Client: The target is a cyclophilin TM1367-like domain-containing protein.

Target sequence: MGTLVLIFESVGEVEVELSGKNPKTVEAIIRATPFESRVNLWGDEIYFRTPVKVPQEVGEEVVELGAVAYWPPGDALCVFFGPTPVSRPGEIRPASPVNVIGRVKGDLERLRKVKQGERVRVEYRP

Starting binder: QLNSKKSLSAPLAIAMIENPEYFSEENLKVLKEYRKFLENLLKELEKKEGEVDYDFKEIFEGMPGGPYFEKEEAKELKEKLRKYLKEN

Predicted complex (target, then binder):
């Protein structure tokens, strides 16, 4: 299984360990790579639009720390490195159900340096 | 699935305008509660006409988080907001 890599202007390469939970979503994202987008911040979440348009697969209403997921209503990839504005204490809650595709490998704290509006490039490395 | 009263947020309201096909008619009815937010968003998009980037992070107090739009995304969003507000 290859690696999905998020390349942020501010922090460089962030590797994503892909999971088997939402295989149709993962396949669609891989097929769309490489692509570029612009960062939105929402609490301790980075999200950005993609050219991918797929429905909810195995949707989750709460996610684990470091989760990387696809959010169908916004055609977006999301990276969760802490609570969002709608999270309850002790949980990390997306705006609505997401298709989790993996998790960030390594240190999450550098994600706090990612800036609103900066460019992100998504690559797949077989 | 939406928990309509607790899960609705500025990103979700914008998504409902941009991609209504992802939502049932029942879910879309919640947008009526966000009408003032949508009207203000359209007003701000119109004020920034001609700008390259539209960063609204700090404009919508009381709505945690905020959107960033490139120029073409802002144009498309304005069209959809105008249509929604006219029809509803």
């Amino acid at each position: 299984m290859g690696t999905l890599v998020l390349i942020f202007e501010s922090v460089g390469e962030v590797e994503v360990e892909l999971s088997g939970k939402n295989p149709k979503t993962v396949e669609a994202i891989i097929r769309a790579t490489p692509f570029e987008s612009r960062v939105n911040l929402w609490g301790d979440e980075i999200y950005f639009r993609t050219p991918v348009k797929v429905p909810q697969e195995v949707g989750e209403e709460v996610v684990e720390l470091g989760a990387v997921a696809y959010w169908p209503p916004g055609d977006a990839l999301c990276v969760f490195f802490g609570p969002t504005p709608v999270s309850r204490p002790g949980e990390i809650r997306p705006a609505s159900p997401v298709n989790v595709i993996g998790r960030v490998k390594g240190d999450l704290e550098r994600l706090r340096k990612v800036k609103q509006g900066e460019r992100v490039r998504v690559e797949y490395r077989p | 699935q939406l928990n309509s009263k607790k899960s609705l947020s500025a990103p979700l309201a914008i998504a409902m305008i941009e991609n209504p096909e992802y939502f049932s008619e029942e879910n879309l009815k919640v947008l009526k509660e966000y009408r003032k937010f949508l009207e203000n968003l359209l007003k701000e998009l119109e004020k920034k006409e001609g700008e390259v980037d539209y960063d609204f992070k700090e404009i919508f107090e009381g709505m945690p988080g905020g959107p960033y739009f490139e120029k073409e995304e802002a144009k498309e969003l304005k069209e959809k907001l105008r249509k929604y507000l006219k029809e509803n």

Consultant: All structures and binding outcomes here are computational estimates, and none has been measured.

Client: In the binder, Pro11 in helix 1 rests against target Trp42 and Trp71, loop residue Gln1 only grazes the target, and Phe60 makes no lasting contact. How does Gln1→Glu + Pro11→Ala + Phe60→Asn alter the interaction?

Consultant: The predicted interaction is diminished, so the starting design remains the template. Ala11 meets target Tyr47 instead, while binder Leu12 reaches target Trp71. Losing proline's ring against the tryptophans may matter, though the substitutions cannot be separated.

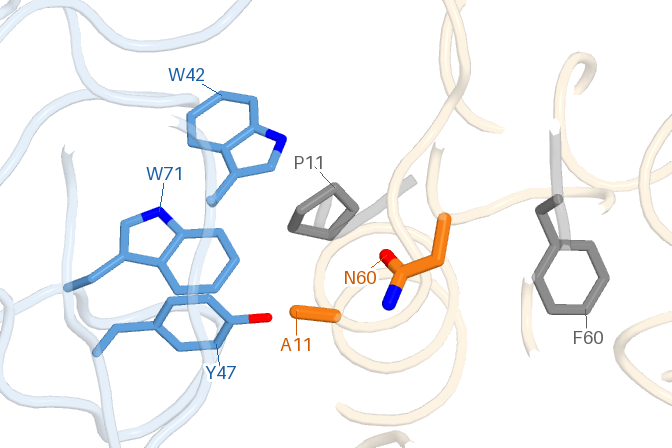
Pro11→Ala and Phe60→Asn with target Trp42, Tyr47 and Trp71; close-ups show old side chains gray, new ones orange and target residues blue. Here and below, any dashes link polar atoms that lie close in one sampled model; some don't hold up in repeat predictions, and the text doesn't count them.

Client: Binder Leu12, next to Pro11, brushes target Trp71, Ala95 and Ser96. Is Pro11→Phe + Leu12→Ala expected to keep, gain or lose binding?

Consultant: It is expected to lose binding. No reliable placement emerges, so the new contacts are unknown. Phenylalanine may fit poorly here, or leucine may be missed.

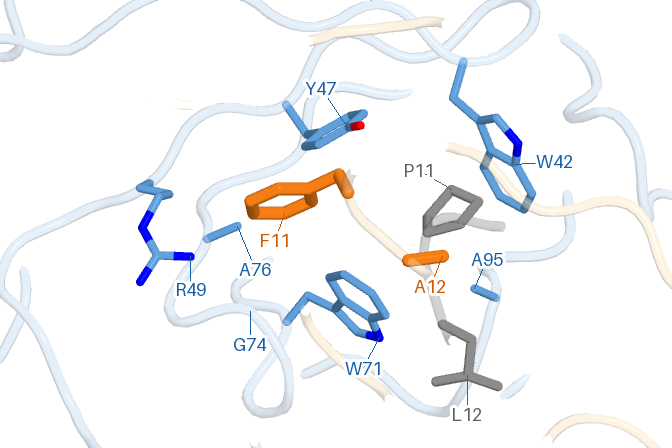
Pro11→Phe and Leu12→Ala near target Trp42, Tyr47, Trp71 and Ala95.

Client: Binder Tyr68, in strand 2, lies against target Arg38, Gln116 and Gly117, hydrogen-bonding to Arg38 and, through its backbone, Asn40. Phe69 has no steady partner. Does Pro11→Met + Tyr68→Gln + Phe69→Glu bind more strongly?

Consultant: No, predicted binding weakens. The binder docks differently, with Met11 against target Tyr47 and Arg49, and neither Gln68 nor Glu69 engaged. Removing the ring that covered target Arg38 plausibly contributes.

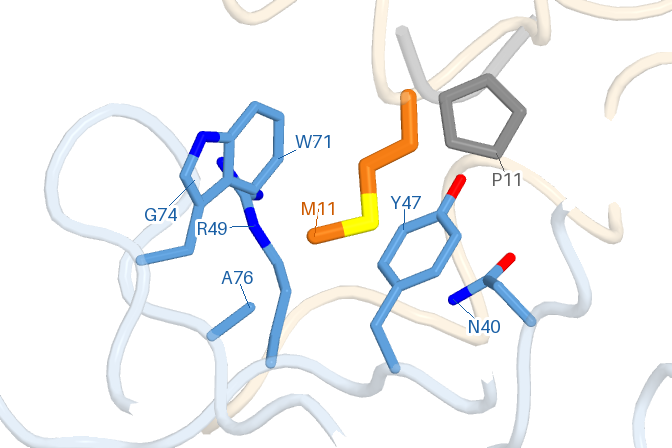
Pro11→Met near target Tyr47, Arg49 and Trp71, with the old binder laid onto the new pose.

Client: Binder Ala15, in helix 1, touches target Trp71 and Pro73, and loop residue Asn19 hydrogen-bonds to that proline's backbone. Does Gln1→His + Ala15→Arg + Asn19→Leu strengthen or weaken the complex?

Consultant: It greatly weakens the modelled complex, leaving no trustworthy pose. Arginine may be too large for alanine's space, and leucine's side chain cannot hydrogen-bond.

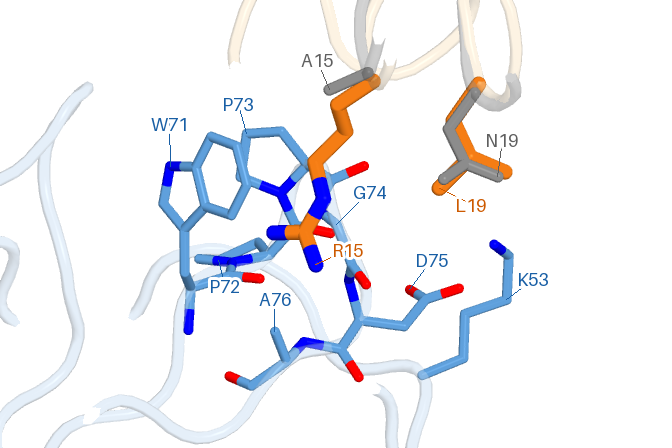
Ala15→Arg and Asn19→Leu near target Trp71 and Pro73, with the variant laid onto the template's pose.

Client: In the binder's loops, Asn3 has no stable contact and Glu70 forms a salt bridge with target Arg38. What is the net effect of Asn3→Trp + Glu70→Gly?

Consultant: Essentially none is predicted, and the template stays. Neither new residue engages, and binder Pro64 leaves target Pro85. The salt bridge seems dispensable, perhaps because binder Asp53 also pairs with that arginine in the template.

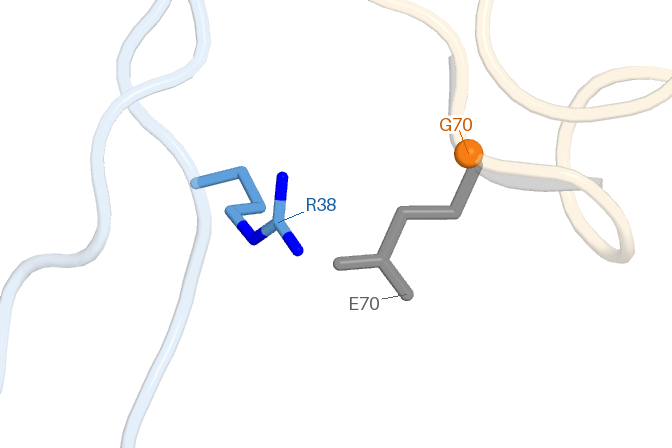
Glu70→Gly beside target Arg38.

Client: Binder Gly65, in a loop, skims target Leu41 and Trp42. How does Gly65→Val alter the interaction?

Consultant: The computed interaction is about the same, so glycine stays. Val65 reaches target Gln116, suggesting there is room for a side chain but little reward.

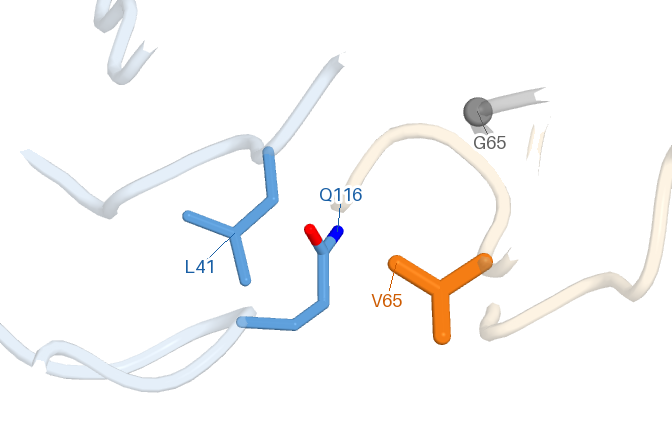
Gly65→Val near target Leu41 and Gln116, with the old binder laid onto the new pose.

Client: Does Leu12→Phe + Gly65→Ala, at two lightly touching binder positions, keep, gain or lose binding?

Consultant: It is predicted to lose binding. Phe12 meets target Trp71 and Ala95, and Ala65 meets target Gln116, but the binder shifts, pulling its Ser9 off target Trp42 and its Pro64 off target Pro85. Since valine was tolerated at 65, the bulky phenylalanine is the likelier cause.

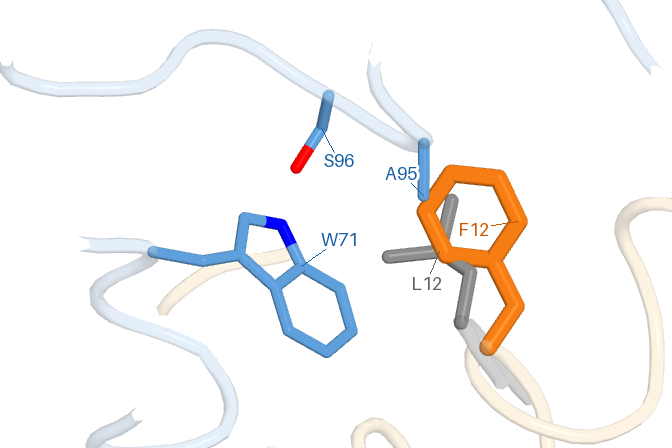
Leu12→Phe beside target Trp71, Ala95 and Ser96.

Client: Binder Pro67, in strand 2, grazes target Asn40 and Gln116, while Met63 holds no contact. Does Pro11→Val + Met63→Phe + Pro67→Asp bind more strongly?

Consultant: No, modelled binding weakens. The pose shifts, Val11 lies against target Tyr47, Asp67 hydrogen-bonds to the same tyrosine, and Phe63 stays unengaged. Despite new contacts elsewhere, binder positions 9 and 11 both leave target Trp42, which may explain the loss.

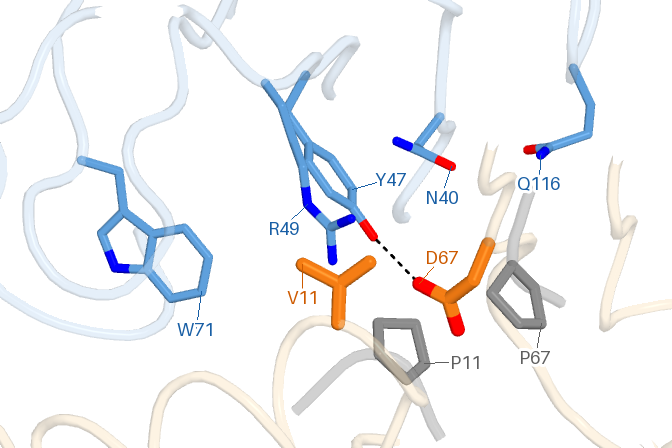
Pro11→Val and Pro67→Asp near target Asn40, Tyr47 and Trp71, with the old binder laid onto the new pose.

Client: Binder Leu2, in the opening loop, just reaches target Ser96. Does Leu2→Arg strengthen or weaken the complex?

Consultant: Neither, by prediction, so it is not adopted. Arg2 finds no steady partner, and this position probably contributes little.

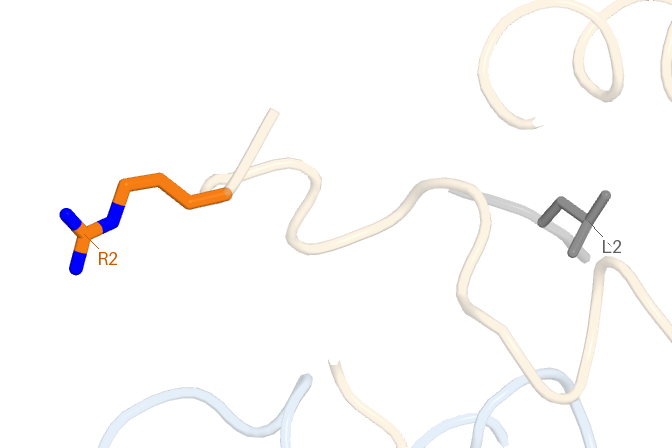
Leu2→Arg, with the old binder laid onto the new pose and no target residue close enough to draw.

Client: In the binder's loops, Phe23 rests on target Pro73, while Pro64 touches target Pro85 and makes a backbone hydrogen bond to target Trp42. What is the net effect of Gln1→Lys + Phe23→Tyr + Pro64→Phe?

Consultant: A predicted net loss, with no dependable pose. Replacing the rigid proline could disturb its loop, but the other substitutions may share responsibility.

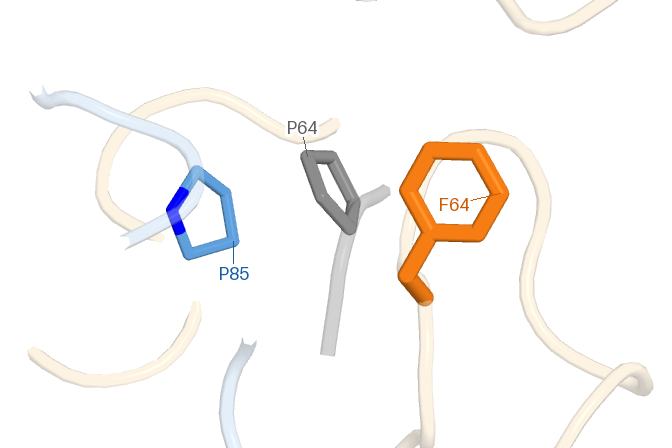
Pro64→Phe near target Pro85, with the variant laid onto the template's pose.

Client: Binder Tyr22, in a loop, lies against target Pro72 and Pro73, and Tyr68 hydrogen-bonds to target Arg38. How does Tyr22→Lys + Tyr68→Phe alter the interaction?

Consultant: The predicted interaction is enhanced, and this becomes the template. Lys22 still touches target Pro73, and adds a hydrogen bond to the backbone of Pro72 and a salt bridge with Asp75. Phe68 lacks the hydroxyl but keeps its ring against target Arg38 and Gly117, and its backbone bond to Asn40. The pose shifts, settling binder Leu12 against target Trp71, Pro73 and Ser96. The new charge pair is an attractive explanation, though neither substitution appears alone.

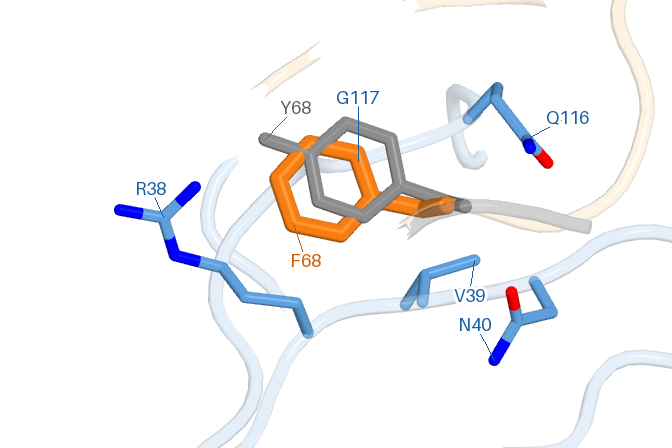
Tyr68→Phe beside target Arg38, Asn40, Gln116 and Gly117.

Client: In the binder's opening loop, Ser7 brushes target Ala95 and Ser9 sits against target Trp42. Does Ser7→Ile + Ser9→Met keep, gain or lose binding?

Consultant: It is expected to lose binding. Ile7 finds no partner, Met9 trades target Trp42 for Val86 and Ala95, and binder Leu12 leaves target Ser96. A small residue may fit better beside that tryptophan.

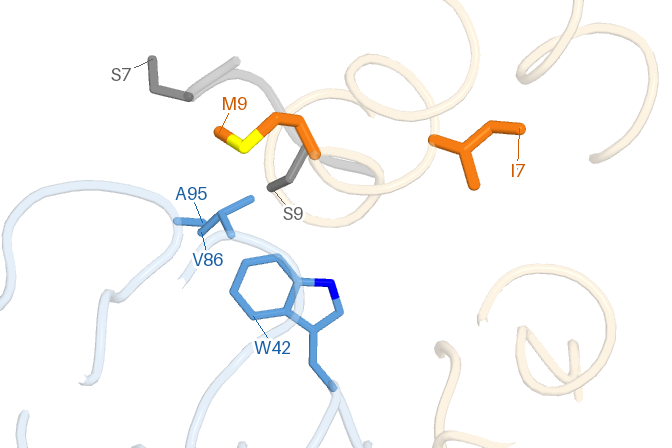
Ser9→Met and Ser7→Ile near target Trp42, Val86 and Ala95.

Client: Binder Pro67 now lightly touches target Asn40, Tyr47 and Gln116. Does Pro67→Val give stronger binding than the template?

Consultant: Yes, stronger binding is predicted, and valine joins the template. The contacts do not explain it: Val67 skims the same residues, and binder Gly66 loses a backbone hydrogen bond to target Gln116. Valine generally suits a strand better than proline does, which may help.

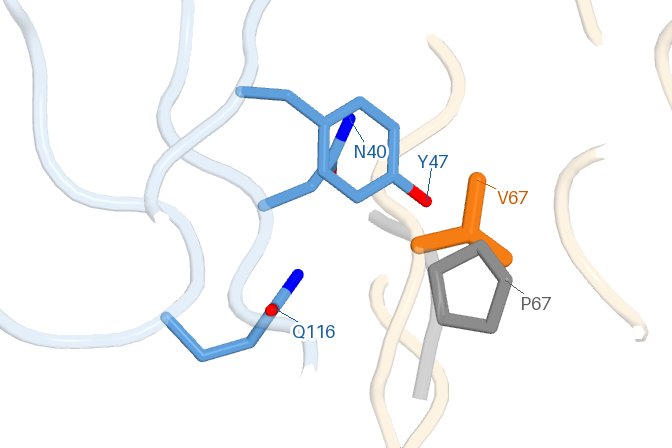
Pro67→Val near target Asn40, Tyr47 and Gln116.

Client: In this template, binder Pro64 touches target Pro85, and Glu73 in helix 3 forms a salt bridge with target Arg49. Does Pro64→Phe + Glu73→Ser strengthen or weaken the complex?

Consultant: It sharply weakens the predicted complex, and no credible placement remains. Both variants carrying Phe64 lack one, which casts suspicion on it, but serine also removes the charge facing the arginine.

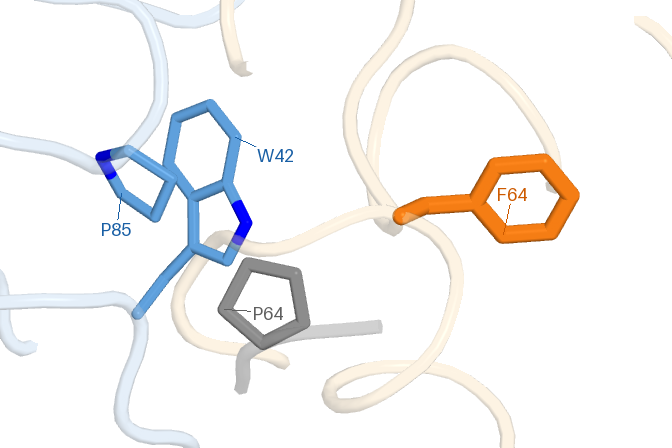
Pro64→Phe near target Trp42 and Pro85, with the variant laid onto the template's pose.

Client: Binder Ala15 touches target Pro73, while binder Lys22 and Glu73 pair with target Asp75 and Arg49. What is the net effect of Ala15→Gly + Lys22→Gly + Glu73→Phe?

Consultant: A large predicted loss. Gly15 hardly reaches the proline, Gly22 disengages, and Phe73 leans on the arginine without offsetting its charge. Binder Asn19 gains hydrogen bonds, but Glu51 and Asp53 lose their hold on target Arg38 and Gln116, respectively. The lost salt bridges probably matter, and glycine may also loosen helix 1.

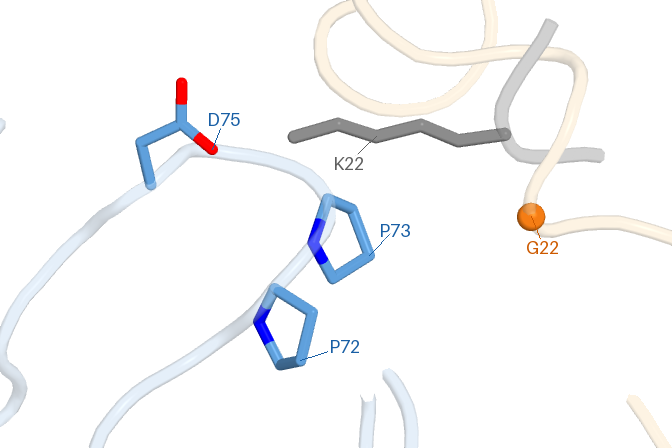
Lys22→Gly beside target Pro72, Pro73 and Asp75.

Client: Binder Leu12 rests on target Pro73, and loop residue Glu51 forms a salt bridge with target Arg38. How does Leu12→Ile + Glu51→Ala alter the interaction?

Consultant: The modelled interaction is essentially unaltered, so the template stays. Ile12 meets target Trp71 and Ala95, while Ala51 disengages. A similarly sized hydrophobic residue seems acceptable at 12, and another salt bridge to target Arg38 looks optional.

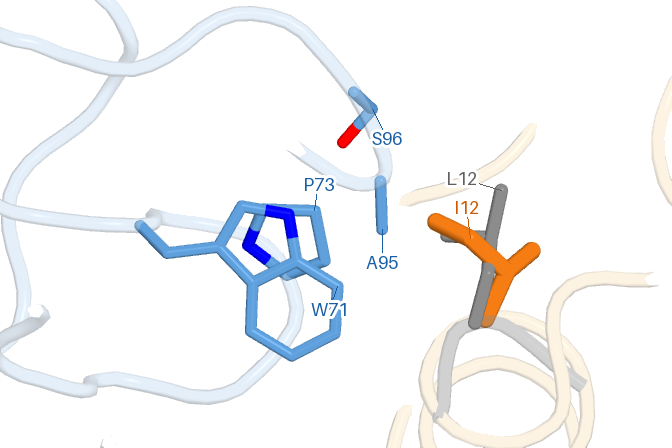
Leu12→Ile near target Trp71, Pro73, Ala95 and Ser96.

Client: Binder Leu8 and Glu61, in loops, and Val30, in helix 2, have no lasting target contact. Does Leu8→Ile + Val30→Leu + Glu61→Ser keep, gain or lose binding?

Consultant: It is predicted to gain binding and becomes the template. None of the new residues engages the target, so contacts offer no explanation; an effect on the binder's own shape is possible.

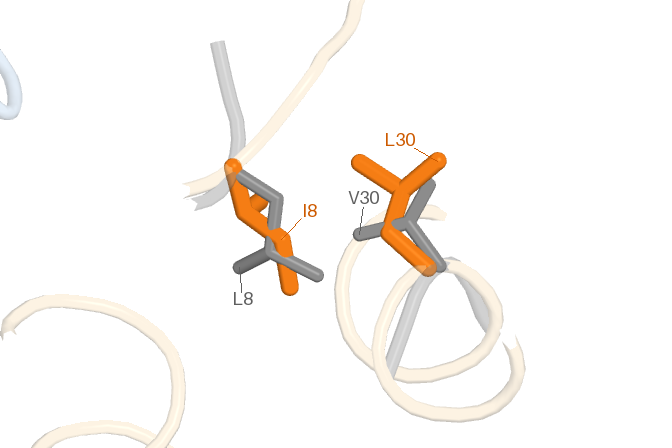
Leu8→Ile and Val30→Leu, with no target residue close enough to draw.

Client: Which design is best overall?

Consultant: That last variant, carrying Leu8→Ile + Tyr22→Lys + Val30→Leu + Glu61→Ser + Pro67→Val + Tyr68→Phe. It is predicted to bind far better than the start, with a confidently modelled interface.

Final binder: QLNSKKSISAPLAIAMIENPEKFSEENLKLLKEYRKFLENLLKELEKKEGEVDYDFKEIFSGMPGGVFFEKEEAKELKEKLRKYLKEN

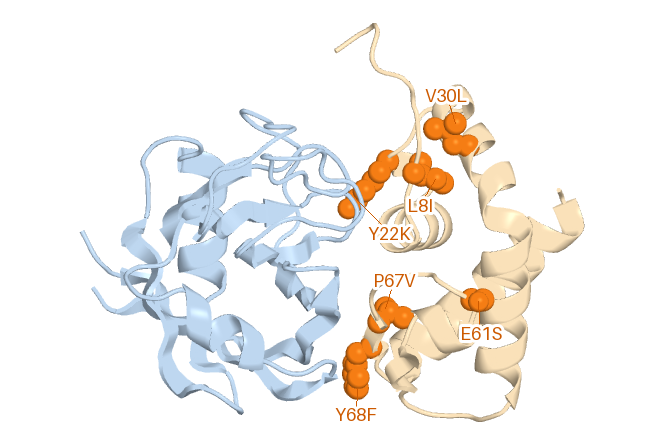
The whole final complex, with the target pale blue, the binder pale orange and side chains that differ from the start as orange spheres.

Client: What does this target want from a binder?

Consultant: The predictions favor compact side chains over its aromatic and proline-rich surface: binder Ser9 and Pro11 at target Trp42 and Tyr47, leucine or isoleucine at 12 by target Trp71, and Ala15 at target Pro73, which binder Asn19 and Phe23 also hold. They favor complementary charges nearby, with binder Lys22 facing target Asp75, and binder Glu18 and Glu73 facing target Arg49.

Around strand 2, they favor binder Pro64 against target Pro85, valine at 67, and an aromatic ring at 68 over target Arg38, with backbone hydrogen bonds to target Asn40 and Leu41. Salt bridges from binder 51 or 70 appear expendable.

They disfavor replacing binder Pro11, adding bulk at 9, 12, 15 or 64, and stripping charge from 22 or 73, although each of those warnings rests on variants with several substitutions.